# Designing a minibinder for a lipoate-protein ligase

The target is lipoate-protein ligase from Nitrososphaerota.

Target sequence: MRRFLGGLALSAGTRKCIVYRSERGKTIRLCITVSDGKIAYATFTGDFFGEPAEEFQRLGELLVGLRVDDVDEMMRRIDSFFEKSVTWLAGASPEDFKQALRKILENL

Starting binder: NEEEKEAEVTIDVKEEEVDGEKIVIVTIRIENPNDGKSYVYNGEVSPDNPTPIEDLEKYPDKPKMTKKQVRAVAEELLEIAQ

A model of the two together, with the target as the first chain:
Amino acid sequence: MRRFLGGLALSAGTRKCIVYRSERGKTIRLCITVSDGKIAYATFTGDFFGEPAEEFQRLGELLVGLRVDDVDEMMRRIDSFFEKSVTWLAGASPEDFKQALRKILENL
Amino acid sequence: NEEEKEAEVTIDVKEEEVDGEKIVIVTIRIENPNDGKSYVYNGEVSPDNPTPIEDLEKYPDKPKMTKKQVRAVAEELLEIAQ
């Protein structure tokens, strides 16, 4: 049985995380796993509360399946989420999430 | 209901490892049975980051919680941060 820890373990994707800090000092951590140029997994955590909870728990799913070079589509999905799915947000603004995304994409 | 039910608050703690460092992530859910709204916080806790629950007082539409609930959550977050 082959050990999972070799170079073949990277076929599940490469994980990268960044922390974005807004001018107000609120932070967002964004972690993504990239496989074959596509986002396989993504999470946003940070200094924000959101309503509805169910939509915010699925926030990272907005990006899954998108190519990392399709920046316009990723941004559009974030905009649509905050416009159509969110009723209340504290701590961070929608722009802060987009800035976190820009930061991680610039550091791939 | 003639009695307003207090919010239902849950706290889940998870450790993750990022670049060889462990981080502690807390998920706080606040569910208000009286209006059906639910709120979530999903962030890191540390000794230098006070409880996010008390920061909610700064927002006009904050989740409705009793003072006892706010205090209990704040105490638990402080214990988690240690």

All structures and binding effects here are computed rather than measured, and they may be mistaken.

## K37N/P63L

Binder Lys37 rests against target Glu51, and binder Pro63 against target Trp88. How does K37N/P63L bind compared with the starting design?

It is predicted to bind far more weakly and finds no reliable placement. Either swap could be responsible, and both are dropped.

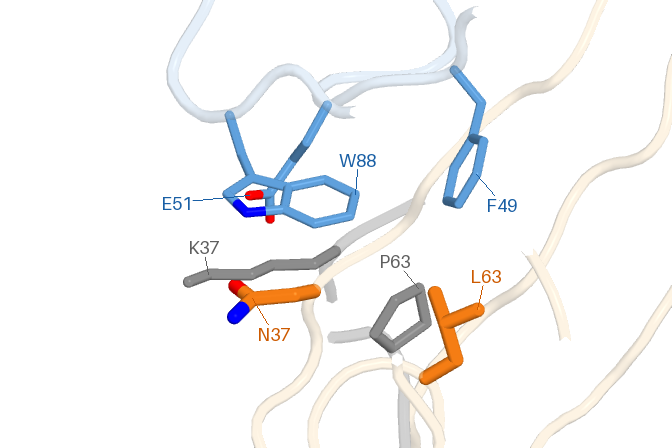
K37N/P63L near target Phe49, Glu51 and Trp88, with old side chains gray, new ones orange and target residues blue. In every panel, a dashed line is a polar contact in that particular model; a bond that most other predictions lack is treated as absent in the text.

## D61E

Asp61, in the binder's helix, touches target Trp88. Is D61E harmful or helpful?

Very harmful, the prediction suggests, with no dependable complex. The swap only lengthens an acidic side chain, and the contacts do not explain so large an effect.

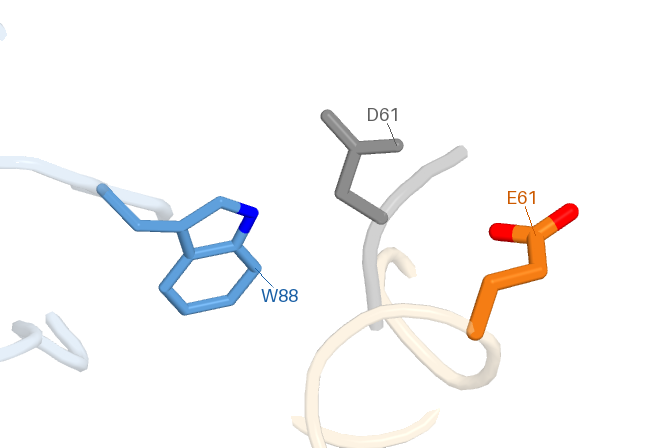
D61E overlaid on the earlier pose, beside target Trp88.

## V18P

Val18, on the binder's first strand, contacts target Cys17. Is complex formation favored or disfavored by V18P?

Strongly disfavored in the model, which leaves the docking uncertain. Proline lacks a backbone amide hydrogen and may distort the strand.

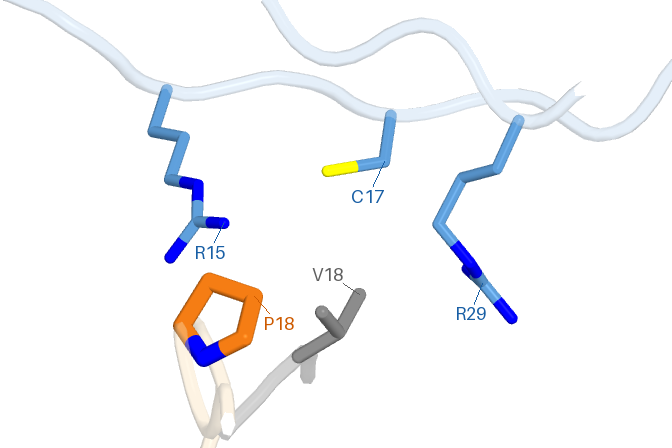
V18P overlaid on the earlier pose, near target Arg15, Cys17 and Arg29.

## N42L

Asn42, on the binder's third strand, makes a backbone hydrogen bond with target Gly46. What does N42L do to binding?

It weakens predicted binding. Leucine keeps that bond, adds another to target Phe48, and contacts Phe48 and Phe56. However, binder Lys37, Tyr59 and Pro63 lose contacts, so the local gain may cost a better fit elsewhere.

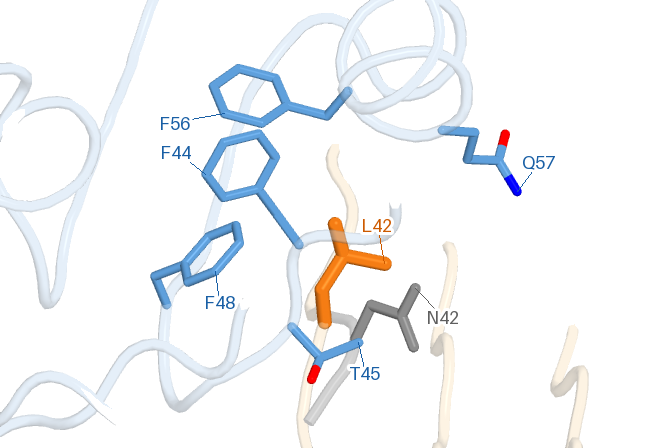
N42L near target Phe44, Phe48 and Phe56.

## I30V/V40W

Binder Ile30 grazes target Phe49. Binder Val40 pairs its backbone with target Gly50 and touches Ala53 and Phe56. What would you expect from I30V/V40W?

Expect much weaker binding, with no settled arrangement. Tryptophan may be too bulky, or the smaller valine may loosen the binder's core; the pair cannot tell us which.

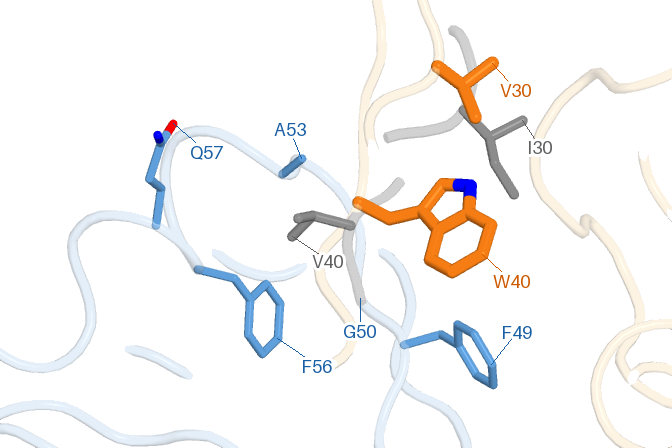
I30V/V40W near target Phe49, Ala53 and Phe56.

## D61I

This candidate returns to binder Asp61, beside target Trp88. What is the impact of D61I on binding strength?

Predicted strength falls sharply, and the binder's position becomes uncertain. Since both acidic and hydrophobic replacements fare badly, aspartate's particular geometry may matter.

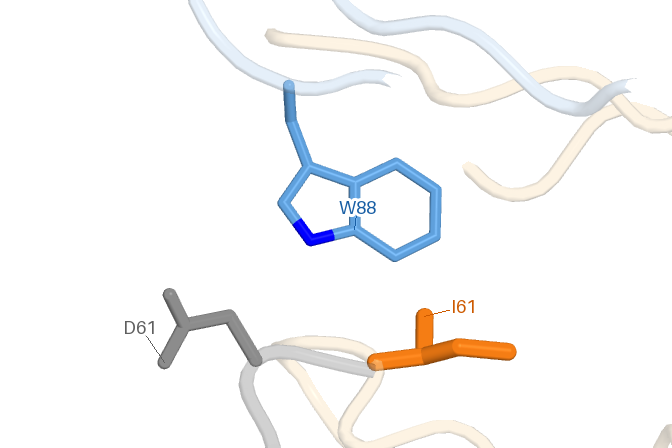
D61I overlaid on the earlier pose, beside target Trp88.

## L56Q

Leu56, in the binder's helix, nestles against target Phe49 and Trp88. How does the L56Q variant compare with the starting design?

It binds far more weakly in the model and lacks a credible placement. A polar amide is probably a poor substitute for leucine against these aromatic rings.

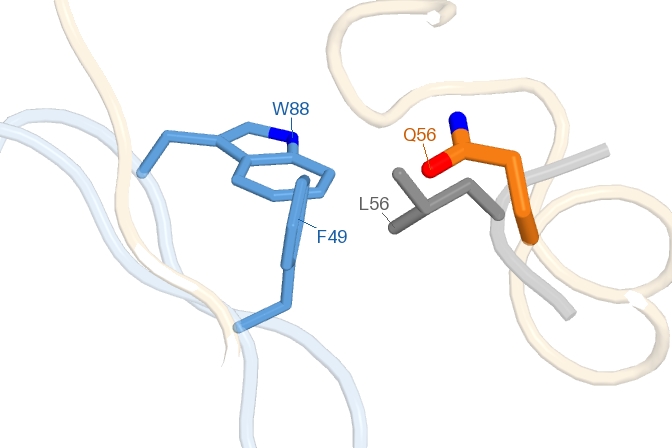
L56Q near target Phe49 and Trp88.

## I28S/E44K

Binder Ile28 brushes target Phe49, while binder Glu44 forms a salt bridge with target Arg29. Is I28S/E44K harmful or helpful?

Apparently very harmful: no trustworthy complex is predicted. Lysine could repel the arginine and serine could weaken hydrophobic packing, but their effects cannot be separated.

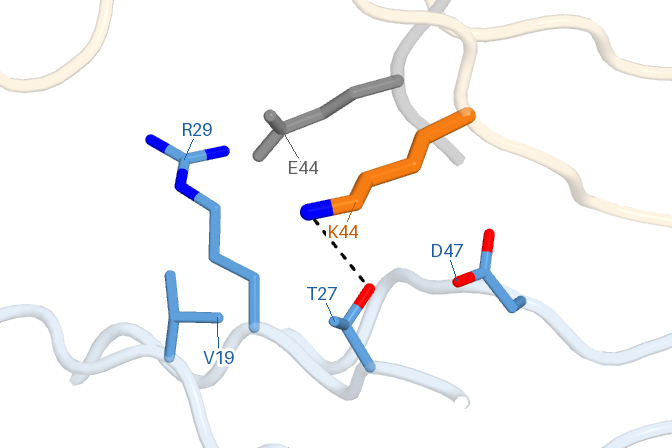
E44K near target Thr27, Arg29 and Asp47.

## N42H

Binder Asn42, the backbone partner of target Gly46, now becomes histidine. Does N42H favor or disfavor complex formation?

It strongly disfavors it in the prediction, leaving the docking unresolved. Leucine also did worse, so this spot may suit a small polar side chain. The starting design remains the best design so far.

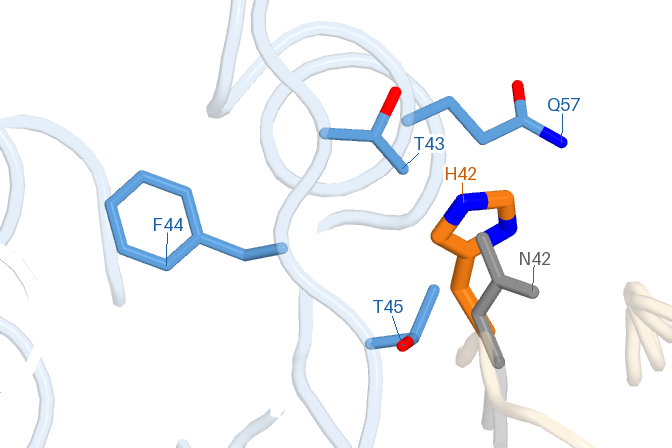
N42H near target Phe44, Thr45 and Gln57.

## D55L

Asp55, in the binder's helix, forms a salt bridge with target Lys26. What does D55L do to binding?

It strengthens predicted binding and is carried forward. Leucine gives up the bridge and settles against target Phe49, Ala90 and Gly91, while binder Tyr39 and Tyr41 gain contacts with target Phe49 and Phe48, respectively. Covering this nonpolar patch is probably worth more than the charge pair.

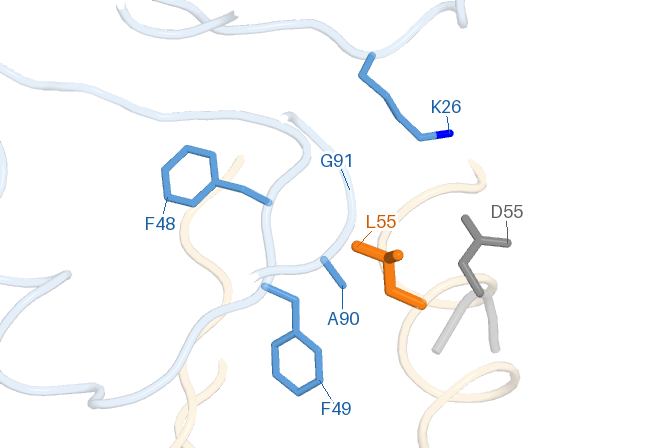
D55L near target Lys26, Phe49, Ala90 and Gly91.

## T51S/P60A

In the binder's helix, Thr51 touches target Asp47, and Pro60 has no lasting target contact. What would you expect from adding T51S/P60A?

Expect stronger binding; both swaps join the best design so far. Ser51 hydrogen-bonds to target Asp47, while Ala60 makes no regular contact. The new bond may help, or alanine may relax the helix, so neither swap can take the credit alone.

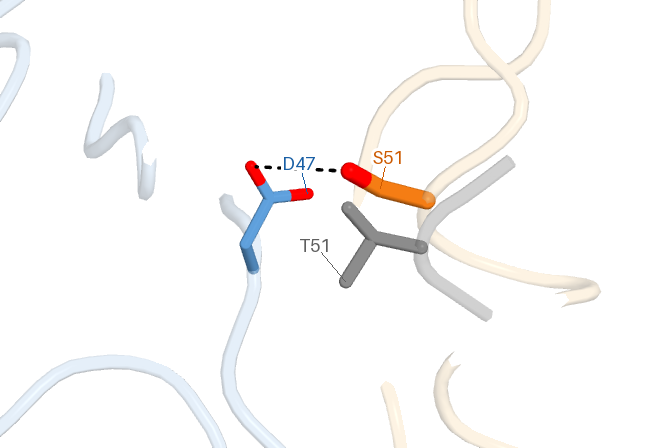
T51S beside target Asp47.

## P63F

Binder Pro63 now only skims target Phe49. How does P63F affect binding strength?

Predicted strength increases, and the swap is kept. Phenylalanine meets both target Phe49 and Trp88, plausibly filling out an aromatic cluster, although binder Ser51 loses its hydrogen bond to Asp47. Leucine here fared badly, but it came with K37N in an earlier design, so the comparison is inconclusive.

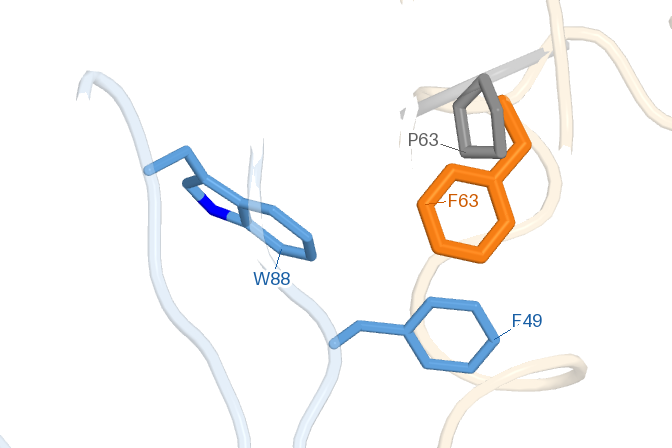
P63F near target Phe49 and Trp88.

## I23L

Ile23, on the binder's second strand, lies against target Arg29. How does the I23L variant bind compared with the best design so far?

About equally well, by prediction, so it is not adopted. Leucine keeps the contact, suggesting that either branched shape suits the arginine's nonpolar stem.

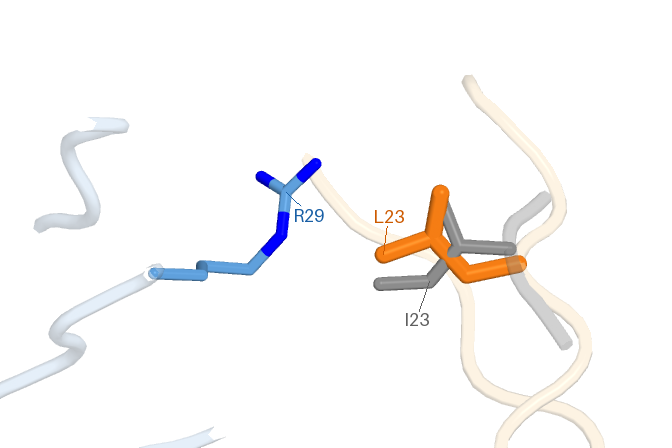
I23L beside target Arg29.

## N49F/Y59M

Asn49, in a binder loop, hydrogen-bonds to target Asp47, and binder Tyr59 contacts target Trp88 and Ala90. Is N49F/Y59M harmful or helpful?

Very harmful, according to the model. The new phenylalanine touches target Thr27 and Arg29 instead of Asp47, and methionine retains only Trp88. Binder Tyr41 also loses its hydrogen bond to Asp47. Deserting that aspartate may be costly, though either swap could contribute.

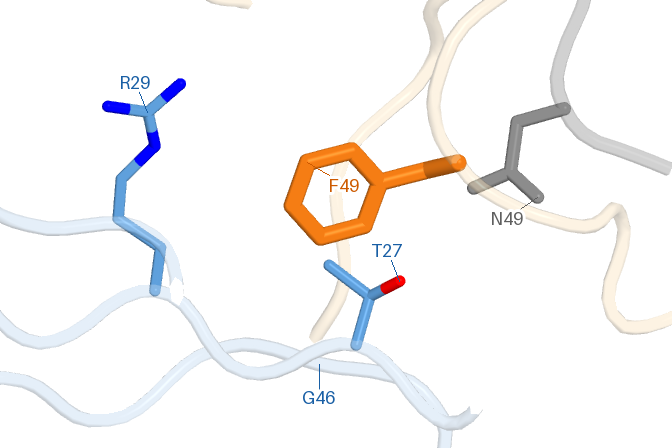
N49F near target Thr27, Arg29 and Gly46, with the old binder overlaid on the new pose.

## I25F

Ile25, on the binder's second strand, makes glancing contact with target Thr45. Is complex formation favored or disfavored by I25F?

Neither; predicted formation is about the same, and isoleucine stays. The ring lies against target Arg29 and Thr45, but covering this fairly polar surface seems to earn little.

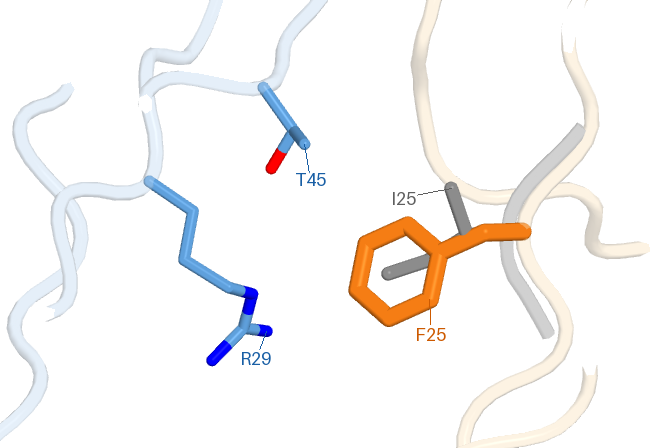
I25F near target Arg29 and Thr45.

## V40Y

Binder Val40 still bonds to the backbone of target Gly50 and touches Ala53 and Phe56. What does V40Y do to binding?

Nothing notable; predicted binding holds steady, and valine stays. Tyrosine keeps those contacts and reaches target Gln57. An aromatic ring apparently fits, so bulk alone may not explain the I30V/V40W result.

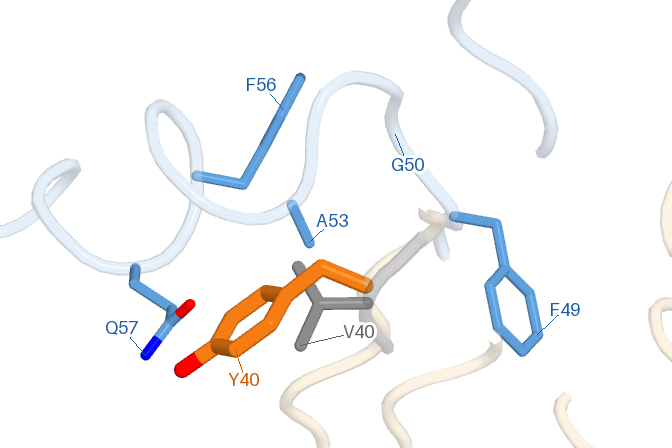
V40Y near target Ala53, Phe56 and Gln57.

## K62E

Lys62, in the binder's helix, leans on target Trp88. What would you expect from K62E?

Expect roughly unchanged binding, so lysine is retained. Glutamate touches the same ring, suggesting that the sign of the charge matters little here.

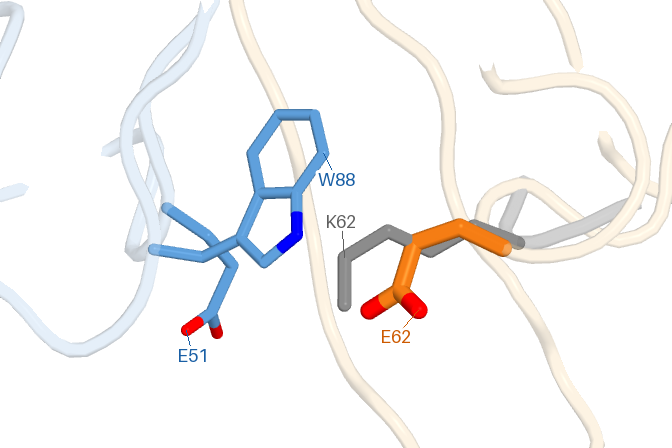
K62E near target Glu51 and Trp88.

## Y41Q/Y59M

Binder Tyr41 lies along target Gly46 through Phe49 and hydrogen-bonds to Asp47, while binder Tyr59 meets target Trp88 and Ala90. What is the impact of Y41Q/Y59M on binding strength?

Predicted strength drops steeply, and no convincing complex emerges. Losing the rings probably strips away broad packing surfaces. Y59M appears in both this pair and N49F/Y59M, which makes it suspect, but it is never tested alone.

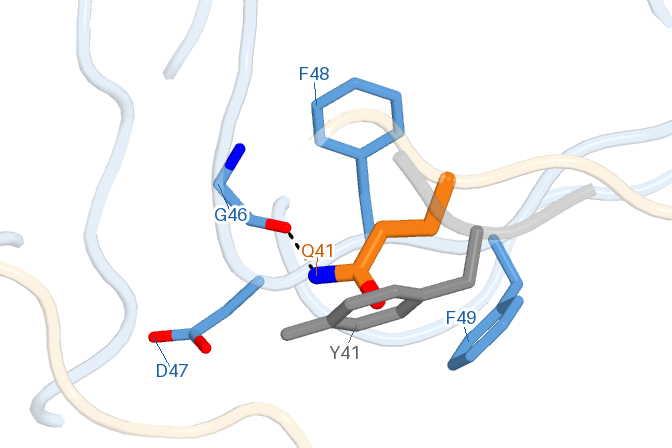
Y41Q near target Gly46, Asp47, Phe48 and Phe49.

## What this target wants

The best design overall carries T51S/D55L/P60A/P63F. It is predicted to bind far better than the start, with a confidently modeled interface.

Final binder: NEEEKEAEVTIDVKEEEVDGEKIVIVTIRIENPNDGKSYVYNGEVSPDNPSPIELLEKYADKFKMTKKQVRAVAEELLEIAQ

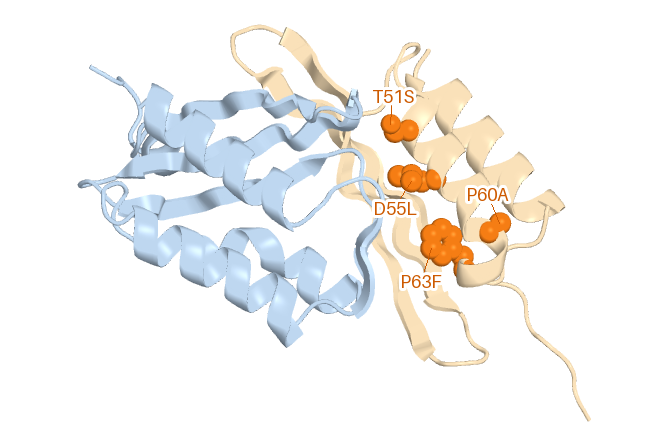
The final complex, with the target pale blue, the binder pale orange and the changed side chains as orange spheres.

The predictions favor hydrophobic cover for target Phe49 and Trp88. Binder Leu55, Leu56 and Phe63 have the clearest support, with Ile28, Ile30, Tyr39, Tyr41 and Tyr59 completing the patch.

They also favor an intact third strand, where binder Ser38, Val40 and Asn42 make backbone hydrogen bonds with target Ala53, Gly50 and Gly46. Polar partners surround this center: binder Tyr41 and Asn49 bond to target Asp47, and binder Glu16, Glu44 and Glu54 pair with target Arg15, Arg29 and Lys26, respectively. Binder Arg29 pairs with target Glu54.

Binder positions 23, 25 and 40 tolerate the hydrophobic or aromatic alternatives tried singly, and position 62 accepts either charge. The predictions argue against proline at 18, glutamine at 56 and the replacements tried for Asn42 and Asp61. Less certainly, because the swaps came in pairs, they discourage reversing the charge at 44 or giving up the tyrosines at 41 and 59.